The binder covered a surface of the target, a bacterial HigB family toxin from a type II toxin-antitoxin system, made up of β-strands and the helices and loops beside them. Nonpolar and aromatic side chains lay there among several basic residues and the acidic C-terminus. The starting design, a 77-residue minibinder, met this surface mainly with its third and fourth helices.

Target sequence: MRIISKKRLREFWENHPEAKEPLLAWYRITEKARWQNLADTRKDFSHADSVGVCTVFNIKGNHYRLITSIRYLTQTVYILYVLTHAEYDKERWKSDCDC

Starting binder sequence: QEPELTDEQRDRFIAILKNAADRNDMAVPVKYLRDPELRGLFLQAAVDFHGEYPDDPKARKQVRQVRDRADEIVLAQ

The two are predicted to dock like this:
Amino acid sequence: MRIISKKRLREFWENHPEAKEPLLAWYRITEKARWQNLADTRKDFSHADSVGVCTVFNIKGNHYRLITSIRYLTQTVYILYVLTHAEYDKERWKSDCDC
Amino acid sequence: QEPELTDEQRDRFIAILKNAADRNDMAVPVKYLRDPELRGLFLQAAVDFHGEYPDDPKARKQVRQVRDRADEIVLAQ
Repeated sequence: MRIISKKRLREFWENHPEAKEPLLAWYRITEKARWQNLADTRKDFSHADSVGVCTVFNIKGNHYRLITSIRYLTQTVYILYVLTHAEYDKERWKSDCDC
Repeated sequence: QEPELTDEQRDRFIAILKNAADRNDMAVPVKYLRDPELRGLFLQAAVDFHGEYPDDPKARKQVRQVRDRADEIVLAQ
């Protein structure tokens, strides 16, 4: 799938070095993937969760959350946020998910 | 690899997005979304624009409209 963009992942791991290899692993799988729906996404990432119009991934267990918008018809994944567990729990990201 | 925004392109596109959001007007953003060479860069800038104005509902609405319109343009081609 097209990912917009790897730069947001890189900017996060430059400040969180432990996130680098987990985010790159996510990126490599997602770049090659052709998900048609959430069920396909969950075949690659079993804990992926739909929250409104967003899809949330766990990165390095529960340490990080990757908030995305997946456009299945155009095969595009937008990187909205990369969050620590503490930032995720504040729920400020939900305003971009229509929930 | 997806081409990356330059700092100059990013600043220019964010200014366009901010003005369009304040005016509730998609006319200028649509011009960039119709250009297949600039569409991806403009969409990257839209994600950055959202991050700079996280509490602005006009910015949030504009970014959502930009993504939806990009899909419509691509699917019509």

All structures and binding effects described here were model predictions, and experiments might show otherwise. Each mutant was made from, and compared with, the best design up to that point, called the parent.

The first mutant combined E2L and L43F. Binder E2 had formed a salt bridge with target R2, while L43, in helix 3, lay against target I4 and Y78. The predicted effect was a large reduction in binding. L2 found no stable partner, F43 traded I4 for L80, and the binder shifted on the target. The lost charge pair, the bulkier ring or both may have been responsible.

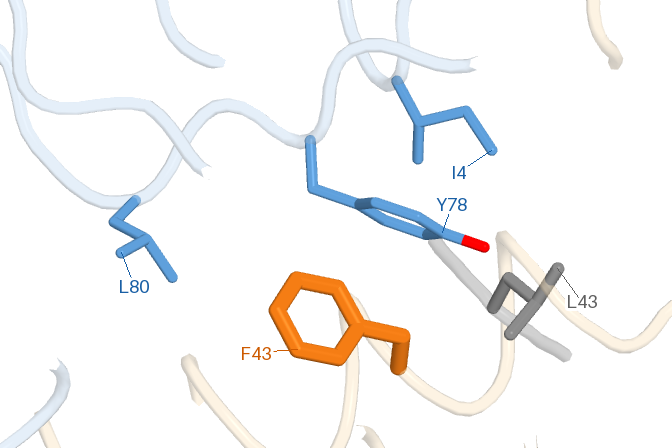
L43F beside target I4, Y78 and L80, with the old side chain in gray, the new one in orange and target residues in blue. Each close-up shows one of several predicted models, with close polar atoms joined by dashes; some don't hold up in repeat predictions, and the text doesn't count them.

A46L enlarged a helix 3 residue that had no persistent contact with the target. It rendered the binder less potent in the model. Leucine did not reach the target either, and although binder H50 gained a contact with target L80, the contacts did not explain the decline.

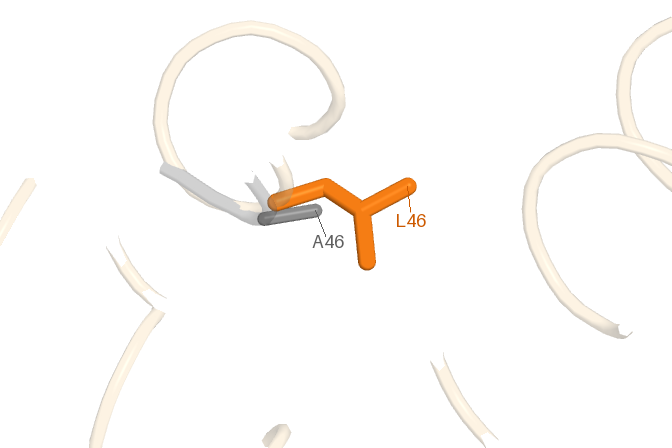
A46L, with no target residue near enough to be drawn.

L75Q altered the end of helix 4, where leucine rested on target L73 and T74. Predicted affinity turned out lower. Glutamine kept L73 but lost T74, and a new backbone hydrogen bond between binder V47 and target R8 did not compensate. A polar amide probably covered this patch less well than leucine.

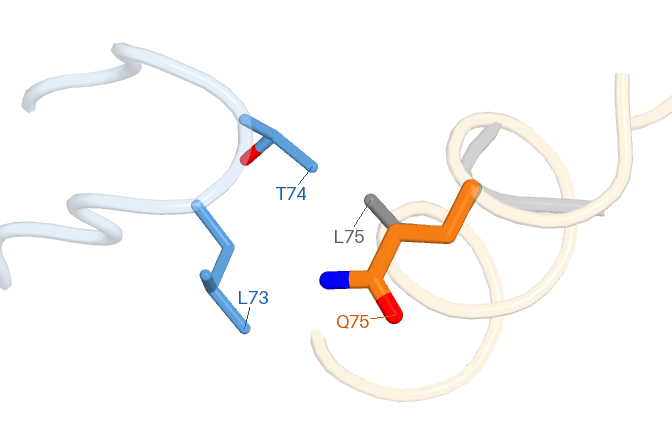
L75Q with target L73 and T74.

G51A and P54H were introduced together, in helix 3 and the following loop, where neither original residue held a steady contact. Their computed effect was to improve binding, and this mutant became the parent. A51 now touched target R8 and H54 lay against Y81, although binder D48 lost its salt bridge to R8 and H50 its hydrogen bond to Y81. The added packing may have helped, as may alanine's greater helix propensity, but the two contributions could not be separated.

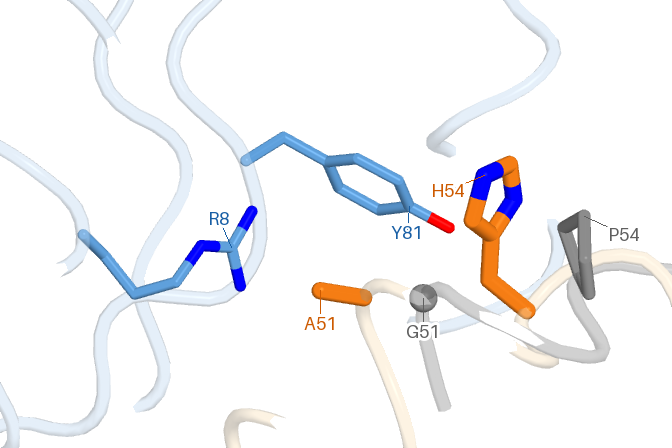
G51A and P54H with target R8 and Y81.

D48A removed a helix 3 carboxylate that, in the new parent, paired with target K7. The replacement made the binder more potent by prediction and was retained. Alanine made no lasting contact itself, but binder H50 gained a hydrogen bond to the backbone of target L80. The salt bridge was evidently dispensable, and alanine may have steadied the helix or let it settle more favorably.

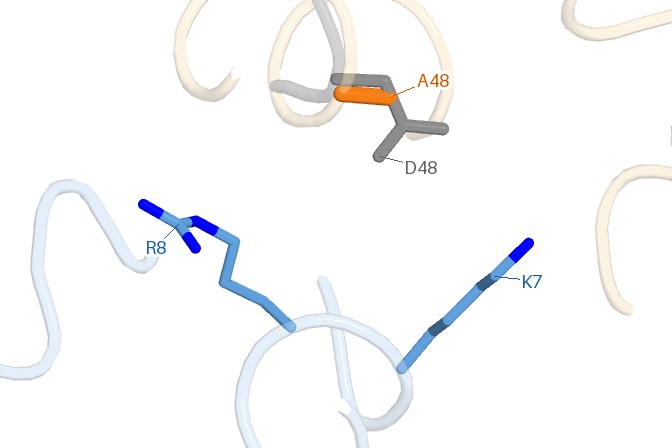
D48A with target K7 and R8.

E2D and L75R changed the binder's salt-bridging contact with target R2 and its packing against L73 and T74. Modelled affinity fell sharply. The shorter D2 kept the salt bridge without the accompanying packing, R75 touched only L73, and binder H50 lost its hold on target L80. The loss of T74 echoed L75Q and suggested a preference for leucine, though E2D could have shared the blame.

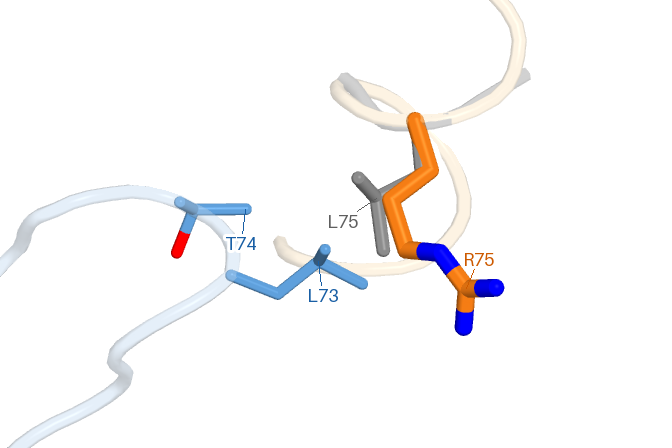
L75R with target L73 and T74.

H54R was paired with R67M. Binder H54 had touched target Y81, and R67, in helix 4, lay on Y78 close to the like-charged R71. Together they did essentially nothing to predicted binding, and the parent was kept. Both new residues held the aromatic contacts and the repulsion disappeared, but so did the H50 hydrogen bond to target L80 and the A51 contact with R8. Gains and losses may have cancelled.

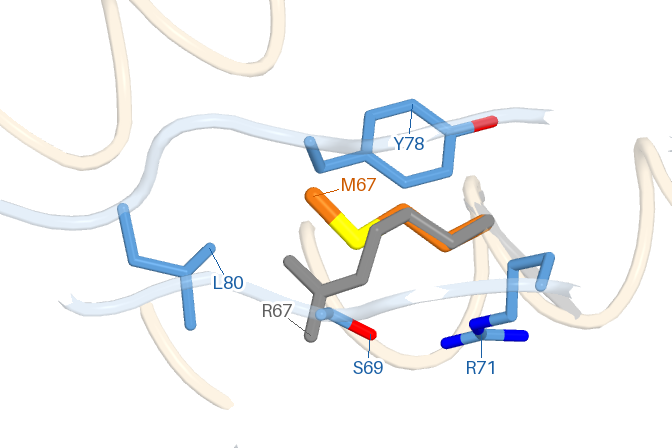
R67M with target S69, R71, Y78 and L80.

E4K reversed a binder charge that paired with target R10, while L43A shortened the leucine lying on target I4 and Y78. The pair left the binder far less potent in the prediction. The model could not place it with confidence, so no new contacts could be assigned. Repulsion from R10 and a gap in the nonpolar packing were both plausible causes.

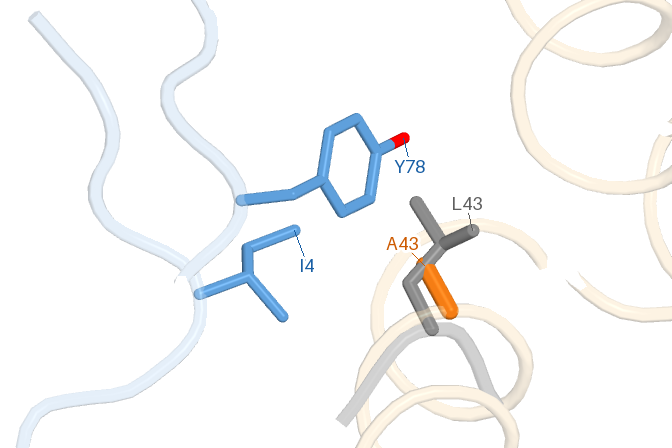
L43A with target I4 and Y78.

R67M was then combined with V74I, again replacing the arginine near target Y78 and R71, along with a helix 4 valine that touched T74. Computed affinity turned out higher, and this mutant became the parent. M67 spread across target S69, Y78 and L80, I74 kept T74, and binder R64 gained a hydrogen bond to the D96 backbone while nearing R71. A flexible, uncharged side chain probably suited this strand surface beside an arginine, although neither replacement was tested alone.

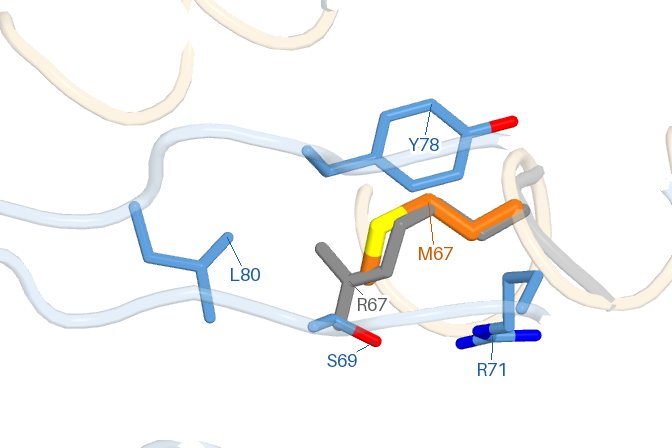
R67M with target S69, R71, Y78 and L80.

Q62L replaced a helix 4 glutamine that made no regular contact with the target. Its modelled effect on binding was negligible, and it was not adopted. Leucine likewise stayed clear of the target, which presumably left the added hydrophobicity with nothing to act on.

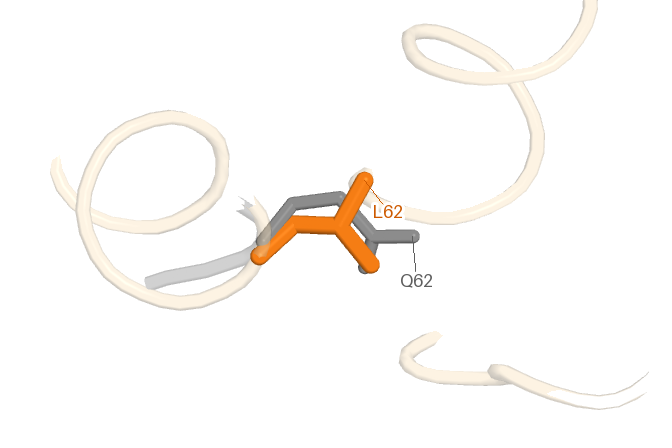
Q62L, with no target residue within drawing range.

E2R and V47A altered the binder glutamate paired with target R2 and the helix 3 valine spanning target I4 and R8. They rendered the binder much less potent in the model. The new arginine faced like charges at target R2 and R34, and A47 reached only I4. Binder L43 also lost target Y78, and A51 lost R8. Repulsion and thinner packing could each have contributed.

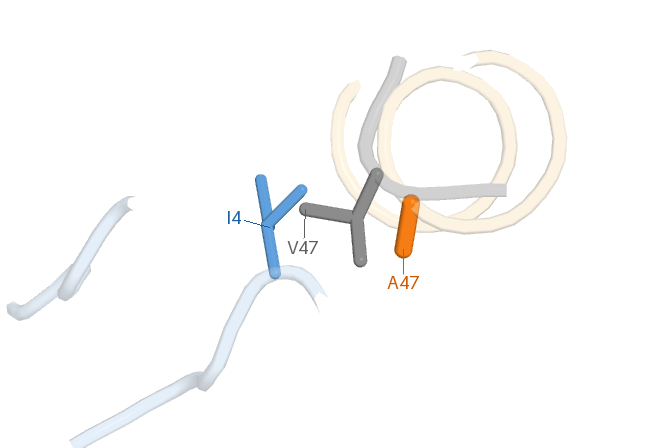
V47A with target I4, the old binder superimposed on the new pose.

H50I was made together with H54Y. Binder H50 had lain against target L80, Y81 and D96, hydrogen bonding to D96 and the L80 backbone, while H54 touched Y81. Predicted affinity proved far lower. I50 retained only packing against D96, and Y54 left Y81 to contact and hydrogen bond with target R92. Isoleucine cannot reproduce the polar bonds of an imidazole, a likely cost, though the move of residue 54 may also have mattered.

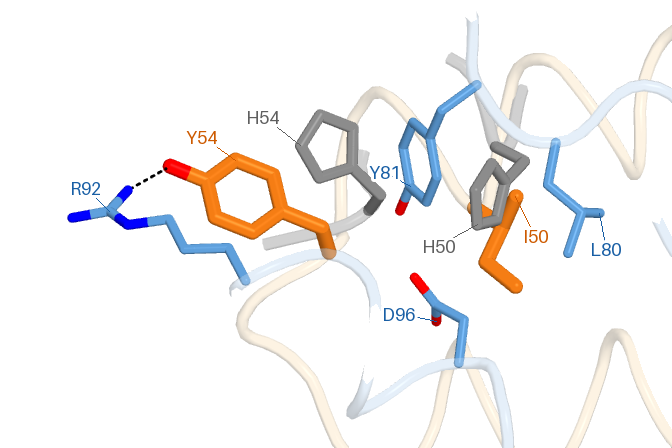
H50I and H54Y with target L80, Y81, R92 and D96.

H50M and A51Q replaced the same histidine and the neighboring alanine, which touched target R8. Their computed effect was to reduce binding. M50 preserved the packing against L80, Y81 and D96 without the hydrogen bonds. Q51 bonded to R8 and touched Y81, while binder H54 moved from Y81 to R92. The result suggested that packing alone could not substitute for histidine, with the caveat that Q51 also rearranged the site.

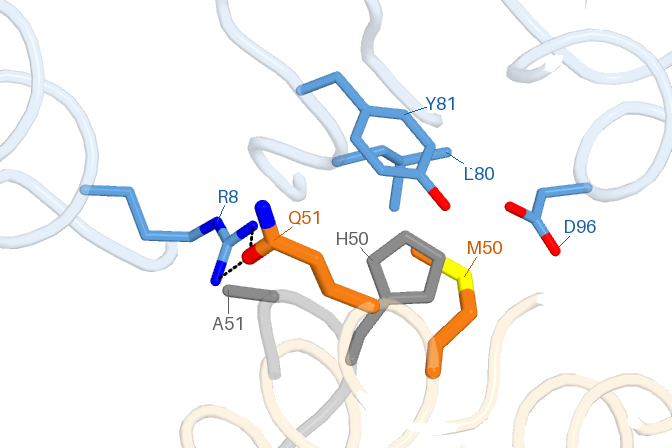
H50M and A51Q with target R8, L80, Y81 and D96.

D68W replaced a helix 4 aspartate that formed a salt bridge with target R71. It made the binder less potent by prediction. Tryptophan only grazed R71, binder R64 lost its bond to the D96 backbone, and M67 lost target S69. The large ring apparently offered little in exchange for the charge pair and disturbed its neighbors.

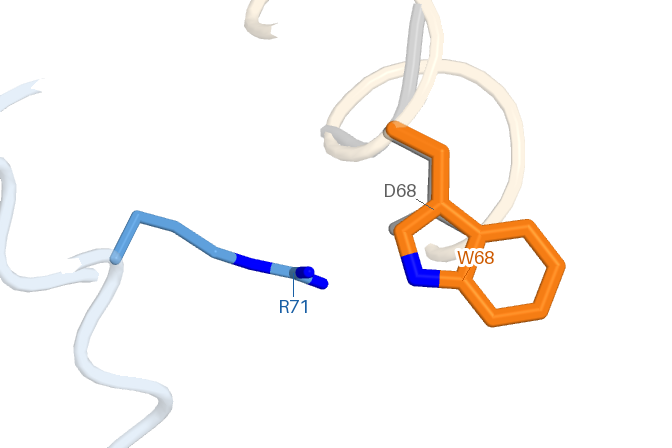
D68W with target R71.

D7E and R64Y came next. Binder D7, in helix 1, paired with target K7, while R64 paired with D98 and bonded to the D96 backbone, close to R71. Modelled affinity turned out lower. E7 kept its salt bridge, and Y64 kept the backbone bond and lay against V53 and D96. However, the D98 pairing vanished, binder M67 lost S69 and L80, and A51 lost R8. These losses probably outweighed the relief from R71, although D7E could not be cleared of a role.

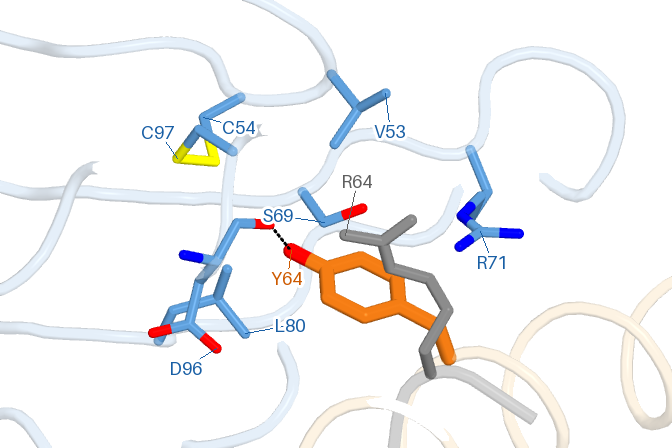
R64Y with target residues including V53, R71 and D96.

L43F was combined with Q44S, replacing the leucine on target I4 and Y78 and a glutamine that only brushed I4 and S5. The predicted effect was a large loss of binding. F43 again traded I4 for L80, and S44 scarcely reached R8. The binder shifted, bringing its R39 near the like-charged target R2 and breaking the E2 salt bridge. Because both L43F mutants moved, phenylalanine was probably a poor fit here.

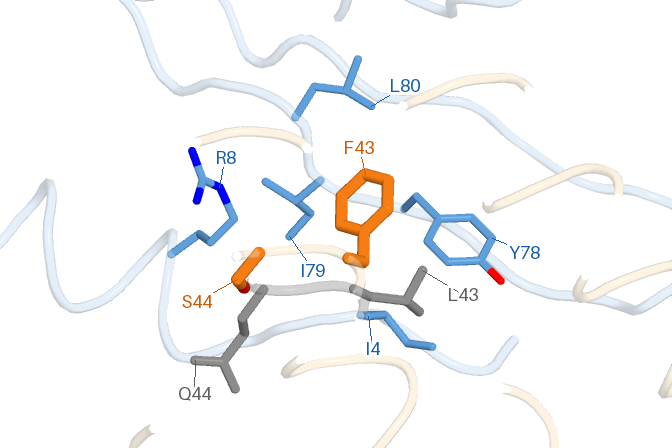
L43F and Q44S with target I4, R8, Y78, I79 and L80, the old binder superimposed on the new pose.

The best design overall carried D48A, G51A, P54H, R67M and V74I. It was predicted to bind far better than the starting design, with a confidently modelled interface.

Final binder sequence: QEPELTDEQRDRFIAILKNAADRNDMAVPVKYLRDPELRGLFLQAAVAFHAEYHDDPKARKQVRQVMDRADEIILAQ

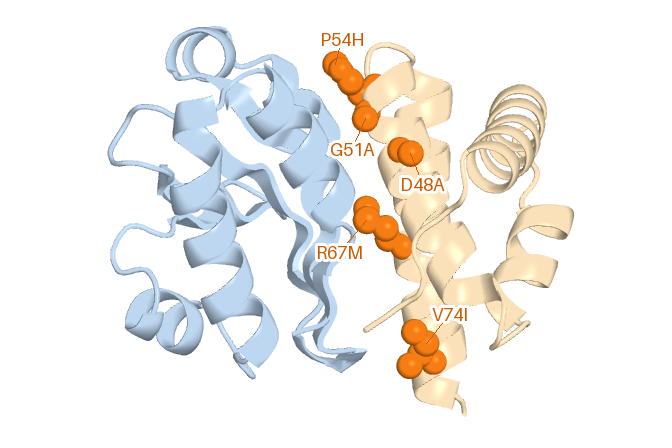
The final complex, with the target in pale blue, the binder in pale orange and side chains that differ from the start as orange spheres.

The predictions favored a binder with medium-sized nonpolar side chains on the target's strands and the adjoining helix: L43 and V47 over I4, Y78 and R8, M67 across S69, Y78 and L80, and I74 and L75 on the L73–T74 patch. They also favored histidine at binder position 50, where it could both pack and hydrogen bond around target L80 and D96, supported by A51 against R8 and H54 against Y81. Many of these preferences rested on paired replacements and remained inferences.

Around this packing, the favored design placed acidic E2, E4, D7 and D68 opposite target R2, R10, K7 and R71, and basic R64 opposite D98. Binder D71 also paired with R71 but was never varied. Not every salt bridge was worth keeping, since position 48 did better with alanine. The predictions argued against basic residues at positions 2 and 4, a larger or smaller residue at 43, polar residues at 75, aromatic rings in place of the charges at 64 and 68, and added hydrophobicity at positions that did not reach the target.